Client: The target is a DUF1902 domain-containing protein from Candidatus Competibacteraceae: MTTLEIRAIWDDEAQVWYSVSDEVPGLCVEARTLDELIDIATALTPELLEANRMTPVDPVQLHITAERTTLAKAA

The starting antibody Fv is: VH: QVQLQESGPGLVKPSQTLSLTCSFSGFSSDDYGSSLGWIRQPSGKGLEWLAHILQLQKKFYNPSLKSRLTISKDTSKNQVSLKITSVTAADTAVYFCARIDGVFQPIDDWGQGTLVTVSS VL: DIQMTQSTSSLSASVGDRVTITCRASQDIKNFLSWYQQKPGKAVKLLIYYADSLESGVPSRFSGSGSGTDYTLTISSLQQEDFATYFCLQFLGHSGTFGQGTKLEIK

The predicted pose of the binder on its target:
Amino acid sequence: MTTLEIRAIWDDEAQVWYSVSDEVPGLCVEARTLDELIDIATALTPELLEANRMTPVDPVQLHITAERTTLAKAA
Amino acid sequence: QVQLQESGPGLVKPSQTLSLTCSFSGFSSDDYGSSLGWIRQPSGKGLEWLAHILQLQKKFYNPSLKSRLTISKDTSKNQVSLKITSVTAADTAVYFCARIDGVFQPIDDWGQGTLVTVSS
Amino acid sequence: DIQMTQSTSSLSASVGDRVTITCRASQDIKNFLSWYQQKPGKAVKLLIYYADSLESGVPSRFSGSGSGTDYTLTISSLQQEDFATYFCLQFLGHSGTFGQGTKLEIK
């Protein structure tokens, strides 16, 4: 099992999630929800790996970590 | 047919803010994989990427200029704009609007460019 | 930041010549490299994307090659309309960097 790391980052100004990945070159996508970002990344990663001649012999697993900062009011 | 048309002030005084607008047609800026950007070229010199904006408004800037740049997109007017604050003579250039399309991020379409001169 | 070097600023050639122009990246750019042609009074034109893929409508005498840090544009038989300035662009990730450009002149 080949596991590839993808970071999903919330941009509070743009109100979108966007991707950063050193292990999937060219994965530069955005979406309004994390689930949408995961769907896009899942669909696009095989094409990017094939184009980069990184076709693995094993099935590919995406490990997605998400990061968002928000404020909480004091009670 | 994709068209990109830049509009700018022509002449800007030092320390002022340079504002550029690009009107585009022939594609939807909401289509997945399309983004819009700005590139400049000082006279007789090379090209410099400035900024681009993705279909859902995520913005990226040239790190060396980031503190002075603002890119924005008005989807209802089919316009993308760039502002550069605190201009100097070094900002004199031809400014190009650009469309970046596809996962490999080539610049598929360029406007004809608009000259902006920074002079007293 | 990824730096692109196009060390030849000017190149003289004759119609029919085979011409090569090179770009070197400061780090592996994973073939996220494109080539452009610039002529006075004309819109800049994309020639090659993803290192070696020919853009639709571009003559087959143009080709791209390379990988990693070293990339080459080749014009196999130079035509009169090919005298122009040529730029490479890397766009791996979220910011792009152009090479300095190579002006191809009539010998």
């Amino acid at each position: 099992m080949t596991t590839l790391e993808i970071r999903a980052i919330w941009d509070d100004e743009a109100q979108v999630w966007y991707s950063v990945s050193d292990e999937v070159p060219g994965l530069c996508v955005e979406a309004r929800t994390l689930d949408e970002l995961i769907d896009i990344a899942t669909a696009l990663t095989p094409e990017l790996l094939e184009a980069n001649r990184m076709t693995p012999v094993d099935p590919v697993q995406l490990h997605i970590t998400a990061e968002r900062t928000t404020l909480a009011k004091a009670a | 047919q994709v068209q990109l048309q830049e509009s700018g002030p022509g002449l800007v005084k030092p320390s002022q803010t340079l504002s550029l607008t690009c009107s585009f047609s022939g594609f939807s800026s909401d289509d997945y994989g399309s983004s819009l950007g700005w590139i400049r070229q000082p006279s007789g010199k090379g090209l410099e990427w400035l900024a681009h904006i993705l279909q859902l408004q995520k913005k990226f800037y040239n790190p060396s200029l980031k503190s002075r740049l603002t890119i924005s997109k008005d989807t209802s007017k089919n316009q993308v704009s760039l502002k550069i604050t605190s201009v100097t003579a070094a900002d004199t250039a031809v400014y190009f609007c650009a469309r970046i399309d596809g996962v490999f991020q080539p610049i598929d379409d360029w406007g004809q460019g608009t000259l902006v001169t920074v002079s007293s | 930041d990824i730096q692109m070097t196009q060390s030849t600023s000017s190149l003289s050639a004759s119609v029919g010549d085979r011409v090569t122009i090179t770009c070197r990246a400061s780090q592996d750019i994973k073939n996220f490299l494109s080539w452009y042609q610039q002529k006075p009074g004309k819109a800049v034109k994309l020639l090659i994307y993803y290192a070696d893929s020919l853009e639709s409508g571009v003559p087959s005498r143009f080709s791209g090659s390379g990988s990693g840090t070293d990339y080459t544009l080749t014009i196999s038989s130079l035509q009169q309309e090919d005298f122009a300035t040529y730029f490479c662009l890397q766009f791996l990730g979220h910011s792009g960097t152009f090479g300095q450009g190579t002006k191809l002149e009539i010998k």

How does it sit?

Consultant: CDR-H2 lies against the target's strands, hydrogen-bonding to E30 and forming salt bridges with D11 and E13. CDR-L1 covers the P25–G26 loop, while CDR-H3 and CDR-L2 meet a helix at A51. H: and L: mark the antibody's heavy and light chains, numbered sequentially; unprefixed residues are the target's. Every structure here is modelled, so every binding effect is a prediction.

Client: The first round is H:L56R. The leucine nestles against V16, E30, A31 and R32.

Consultant: Computed binding goes down. Arginine gains a salt bridge to E36 but leaves V16 and R32, suggesting that leucine's compact packing matters more.

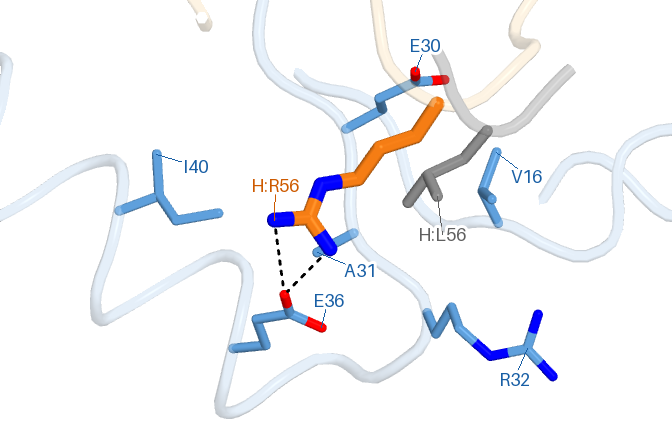
H:L56R near V16, E30, R32 and E36, with the old side chain gray, the new orange and target residues blue. Throughout, dashed lines are the polar contacts of just the one model drawn; the description keeps to bonds found in a majority of the models.

Client: What about L:G93L, where glycine grazes C28?

Consultant: That lowers computed binding. Leucine only brushes S21 and D22, polar neighbors that probably offer it little.

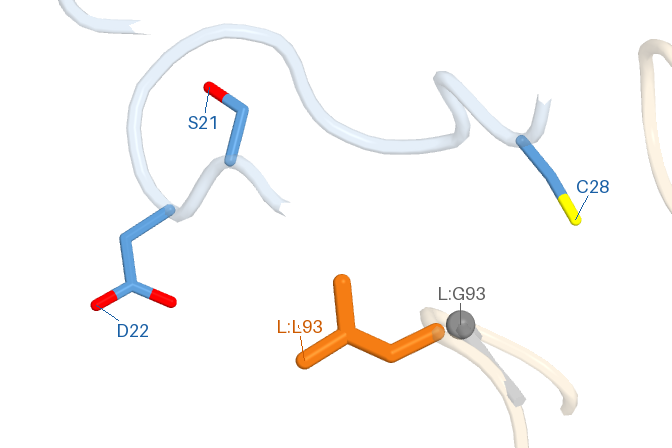
L:G93L beside S21, D22 and C28.

Client: And H:L56E + H:Q105L? The leucine holds its V16 patch, and the glutamine skims C28.

Consultant: Computed binding falls sharply, and no reliable pose emerges. Glutamate beside acidic E30 could be repelled, though either swap may contribute.

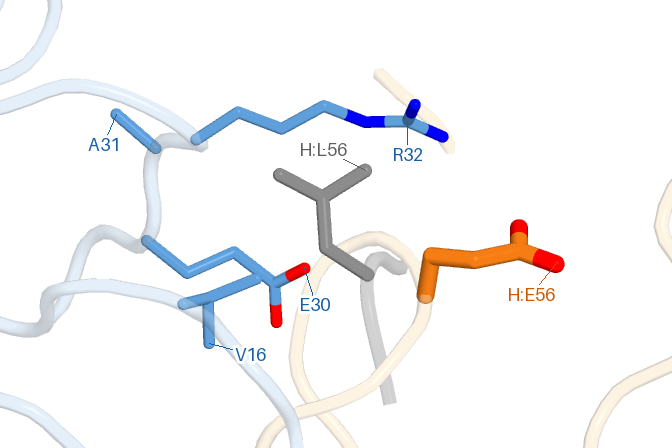
H:L56E with V16, E30, A31 and R32.

Client: L:K30 rests on P25. How does L:K30L fare?

Consultant: Down goes computed binding. Leucine still rests on P25, so contacts don't explain it; losing a positive charge near an acidic target might.

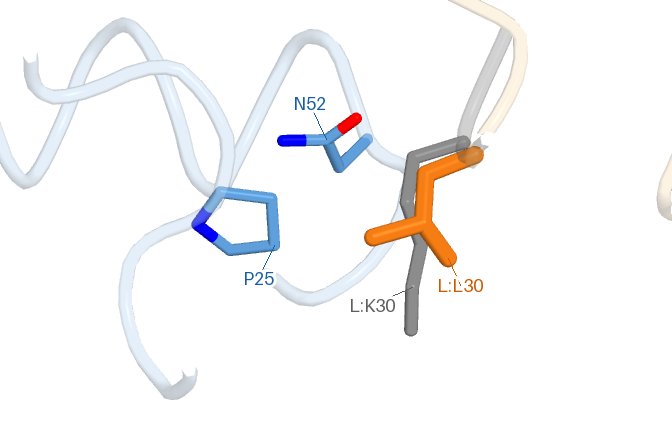
L:K30L near P25 and N52.

Client: Next is H:F60V, replacing a ring that leans on Y18.

Consultant: Computed binding drops. Valine seems too short to reach the target, and H:K58 also loses its packing against D11.

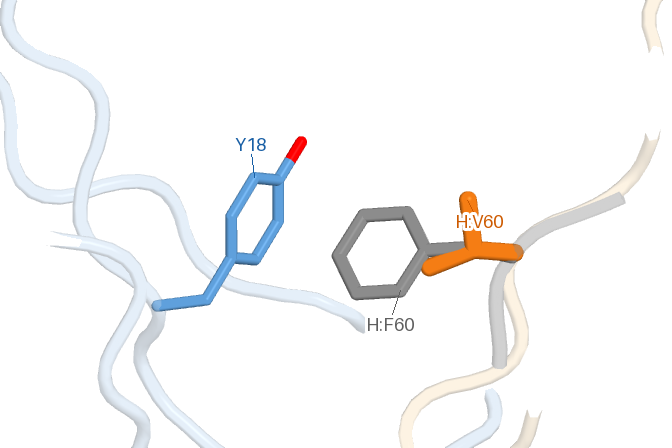
H:F60V beside Y18.

Client: Consider H:V103F + L:F32L. The valine grazes G26 and L48; the phenylalanine covers P25 and G26.

Consultant: Computed binding holds about level. H:F103 reaches L44, E47 and L48, while L:L32 keeps the loop contacts. Both may be neutral, or they may cancel.

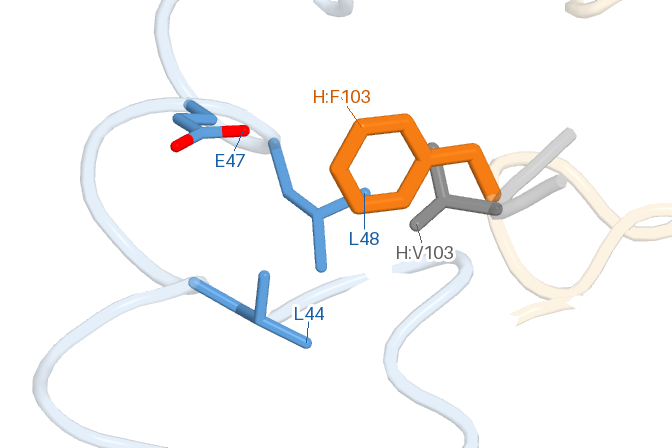
H:V103F facing L44, E47 and L48.

Client: What happens with H:F104H, where phenylalanine sits on A51?

Consultant: Computed binding goes up, and this becomes the working design. Histidine keeps A51 and hydrogen-bonds to N52, so a polar ring probably suits this helix end. Meanwhile L:Y50 shifts from A51 toward R53, and L:K30 bonds to D22's backbone.

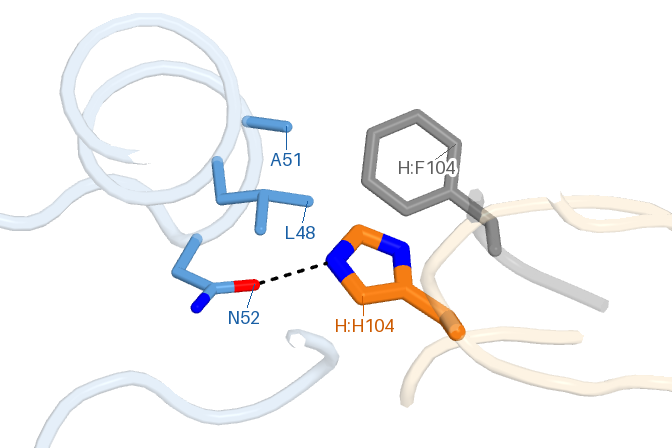
H:F104H beside L48, A51 and N52.

Client: From there, H:Q55H + H:K58R? Both old residues make backbone hydrogen bonds with E30, and the lysine also pairs with D11 and touches Y18.

Consultant: Computed binding takes a large fall. Arginine forms salt bridges with D11 and E30, but both backbone bonds disappear, as do the H:K59–E13 and H:F60–Y18 contacts. Together the swaps apparently unseat the loop.

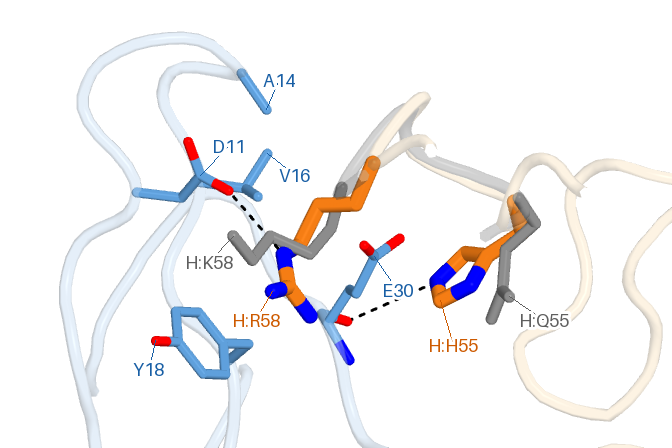
H:Q55H + H:K58R among D11, V16, Y18 and E30.

Client: How about H:L56N + H:K58F, replacing the residues that grip V16 and D11?

Consultant: Computed binding goes far down, with no dependable pose. Removing both a hydrophobic anchor and a salt-bridging charge is the likely cause.

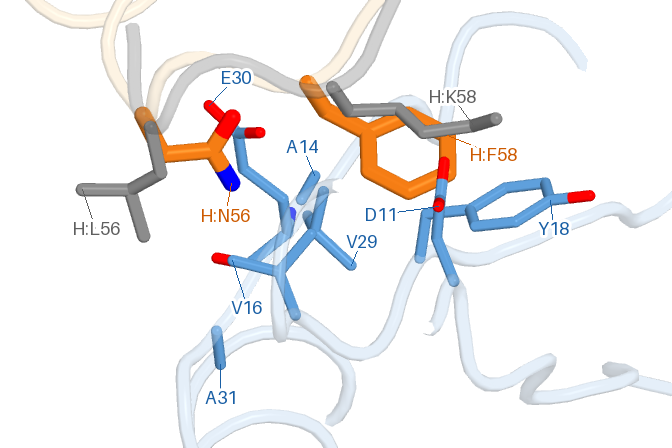
H:L56N + H:K58F laid onto the earlier pose, near D11, V16, Y18 and E30.

Client: L:Y50 now touches N52 and R53, bonding to N52's backbone. What does L:Y50V do?

Consultant: It raises computed binding and joins the working design. Valine settles on A51, H:Q105 bonds to G26's backbone, and H:F60 moves from Y18 to C28. The H:H104–N52 and L:K30–D22 bonds are lost, so the gain may reflect a smaller side chain letting the whole antibody reseat.

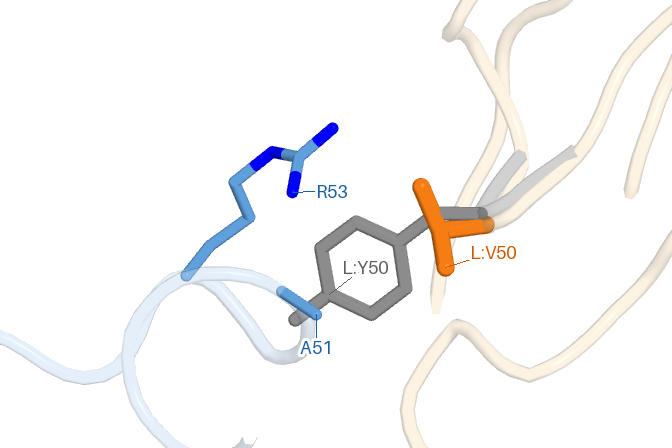
L:Y50V near A51 and R53, with the old binder laid onto the new pose.

Client: Then H:Q57G + L:L92M? The glutamine barely meets A14 and E30, and the leucine grazes G26.

Consultant: Computed binding rises, so both carry forward. Methionine brushes P25 through C28, glycine stays peripheral, and H:V103 gains packing on L48. Glycine may ease the CDR-H2 turn, or flexible methionine may fit better; neither is tested alone.

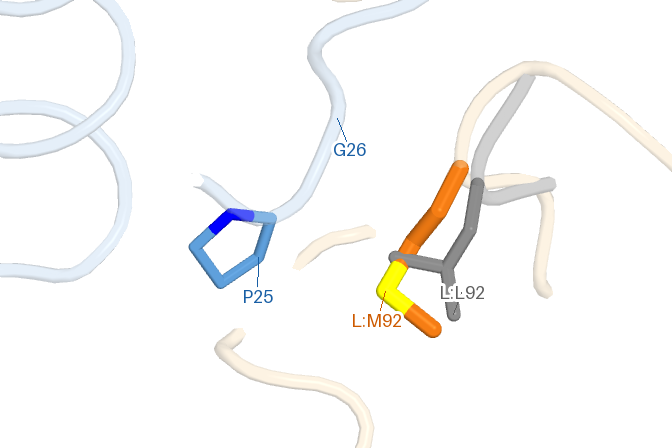
L:L92M beside P25 and G26.

Client: Take H:G33L + H:V103L. The glycine has no lasting contact, while the valine lies against L44, E47 and L48.

Consultant: Computed binding hardly moves. H:L33 picks up L44 as H:L103 lets it go, perhaps an even trade.

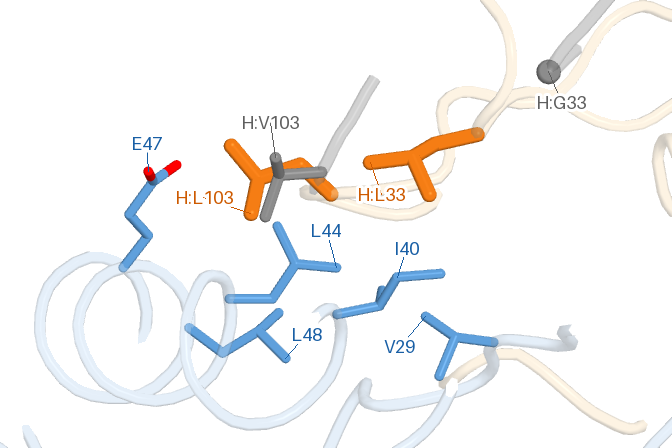
H:G33L + H:V103L near I40, L44, E47 and L48.

Client: H:G102 also lacks a steady partner. And H:G102F?

Consultant: Computed binding declines. The ring reaches G26, L27 and C28, but L:F32 loses L48. Added bulk may displace neighbors or restrict a loop that needs glycine.

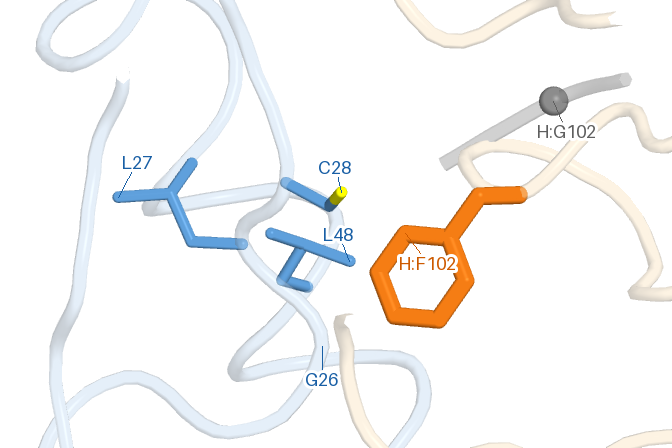
H:G102F near G26, L27, C28 and L48, with the old binder laid onto the new pose.

Client: What of H:L56R in this working design, where leucine still spans V16 and E30 through R32?

Consultant: Again computed binding goes down. Arginine reaches E36 but abandons V16 and sits near the like charge of R32. Losing V16 is common to both rounds, making it the likelier reason.

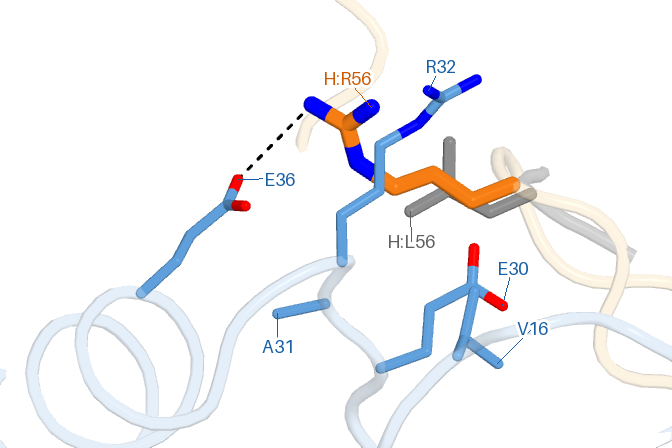
H:L56R among V16, E30, R32 and E36.

Client: And H:L54A, at a leucine lying against E30?

Consultant: Computed binding slips down. Alanine still touches E30, but packing is lost between H:K58 and E30, H:V103 and L48, and L:H94 and C28. Leucine probably braces the surrounding interface.

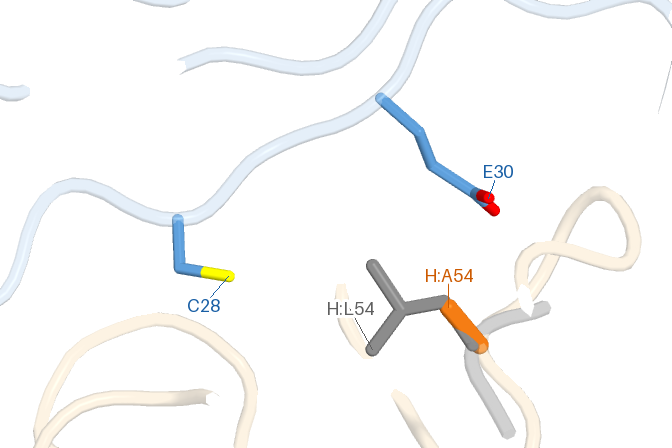
H:L54A beside C28 and E30.

Client: Now H:S28D + H:V103L. The serine has no regular contact; the valine meets L44, E47 and L48.

Consultant: There is little change in computed binding. Aspartate finds no partner, and leucine keeps E47 and L48, apparently enough.

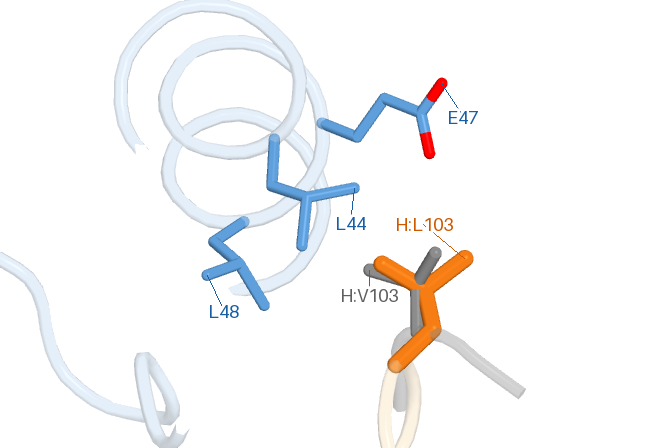
H:V103L with L44, E47 and L48.

Client: What about L:F32Y + L:H94Y? The phenylalanine covers P25, G26 and L48; the histidine touches V20 and C28.

Consultant: Computed binding stays much the same. L:Y32 bonds to P25's backbone, and L:Y94 to those of S19 and L27, while leaving V20. The new bonds may merely repay the cost of displacing water.

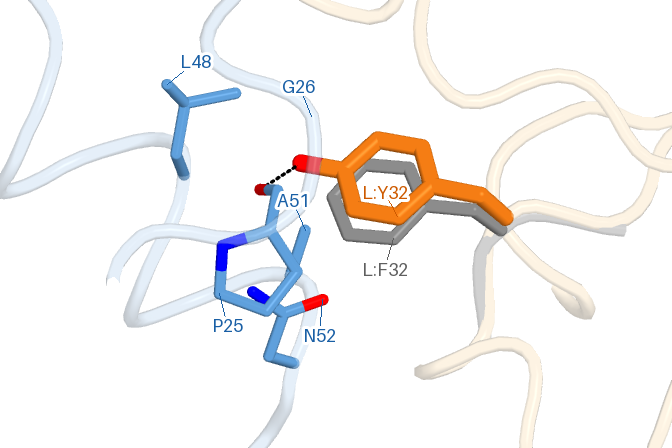
L:F32Y near P25, G26, L48 and N52.

Client: And H:V103L alone, against L44, E47 and L48?

Consultant: Computed binding is essentially unchanged. Leucine touches the same residues, suggesting that either aliphatic side chain serves.

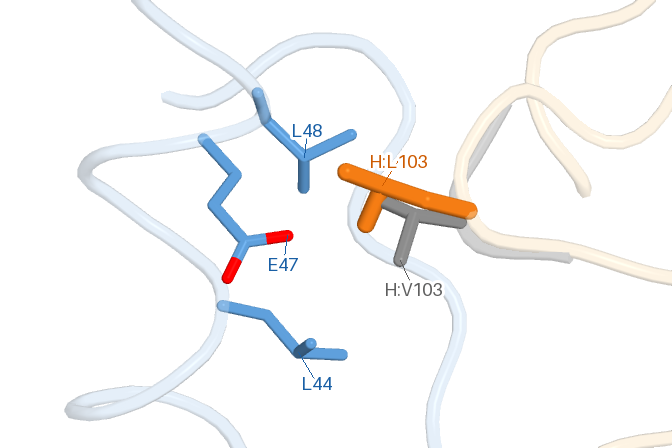
H:V103L against L44, E47 and L48.

Client: Which design comes out best overall?

Consultant: The one carrying H:F104H + L:Y50V + H:Q57G + L:L92M. Its computed binding is far above the start's, with a confidently modelled interface: VH: QVQLQESGPGLVKPSQTLSLTCSFSGFSSDDYGSSLGWIRQPSGKGLEWLAHILQLGKKFYNPSLKSRLTISKDTSKNQVSLKITSVTAADTAVYFCARIDGVHQPIDDWGQGTLVTVSS VL: DIQMTQSTSSLSASVGDRVTITCRASQDIKNFLSWYQQKPGKAVKLLIYVADSLESGVPSRFSGSGSGTDYTLTISSLQQEDFATYFCLQFMGHSGTFGQGTKLEIK

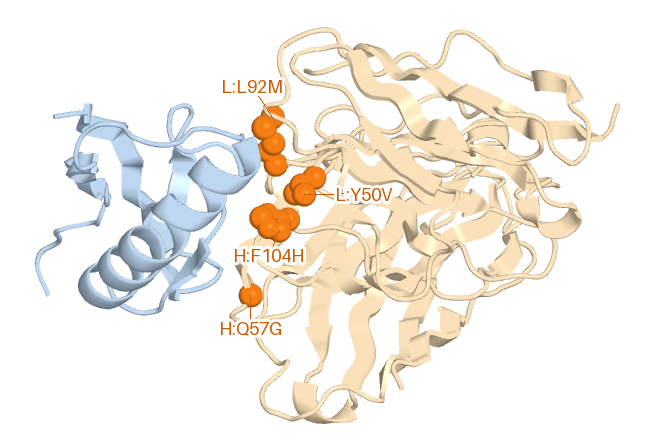
The final complex, with the target pale blue, the binder pale orange and changed side chains as orange spheres.

Client: So what does this target want?

Consultant: The predictions favor CDR-H2 holding its backbone bonds to E30 through H:Q55, H:L56 and H:K58. Keep leucine at H:56 for V16, leucine at H:54 for support, lysines at H:58 and H:59 for D11 and E13, and a large ring at H:60 for C28.

Around P25 and G26, they favor lysine at L:30, a ring such as phenylalanine at L:32, and H:Q105 bonding to the backbone. The helix takes a hydrophobic residue at H:103, with L:D52 pairing with nearby R53. Histidine at H:104, compact valine at L:50, and H:G57 together with L:M92 are preferred, though none is a main contact in the final model.

Avoid charge at H:56, bulk at H:102 or L:93, and shrinking H:54 or H:60. Extra salt bridges or hydrogen bonds need not improve predicted binding, especially when they cost existing packing or backbone bonds.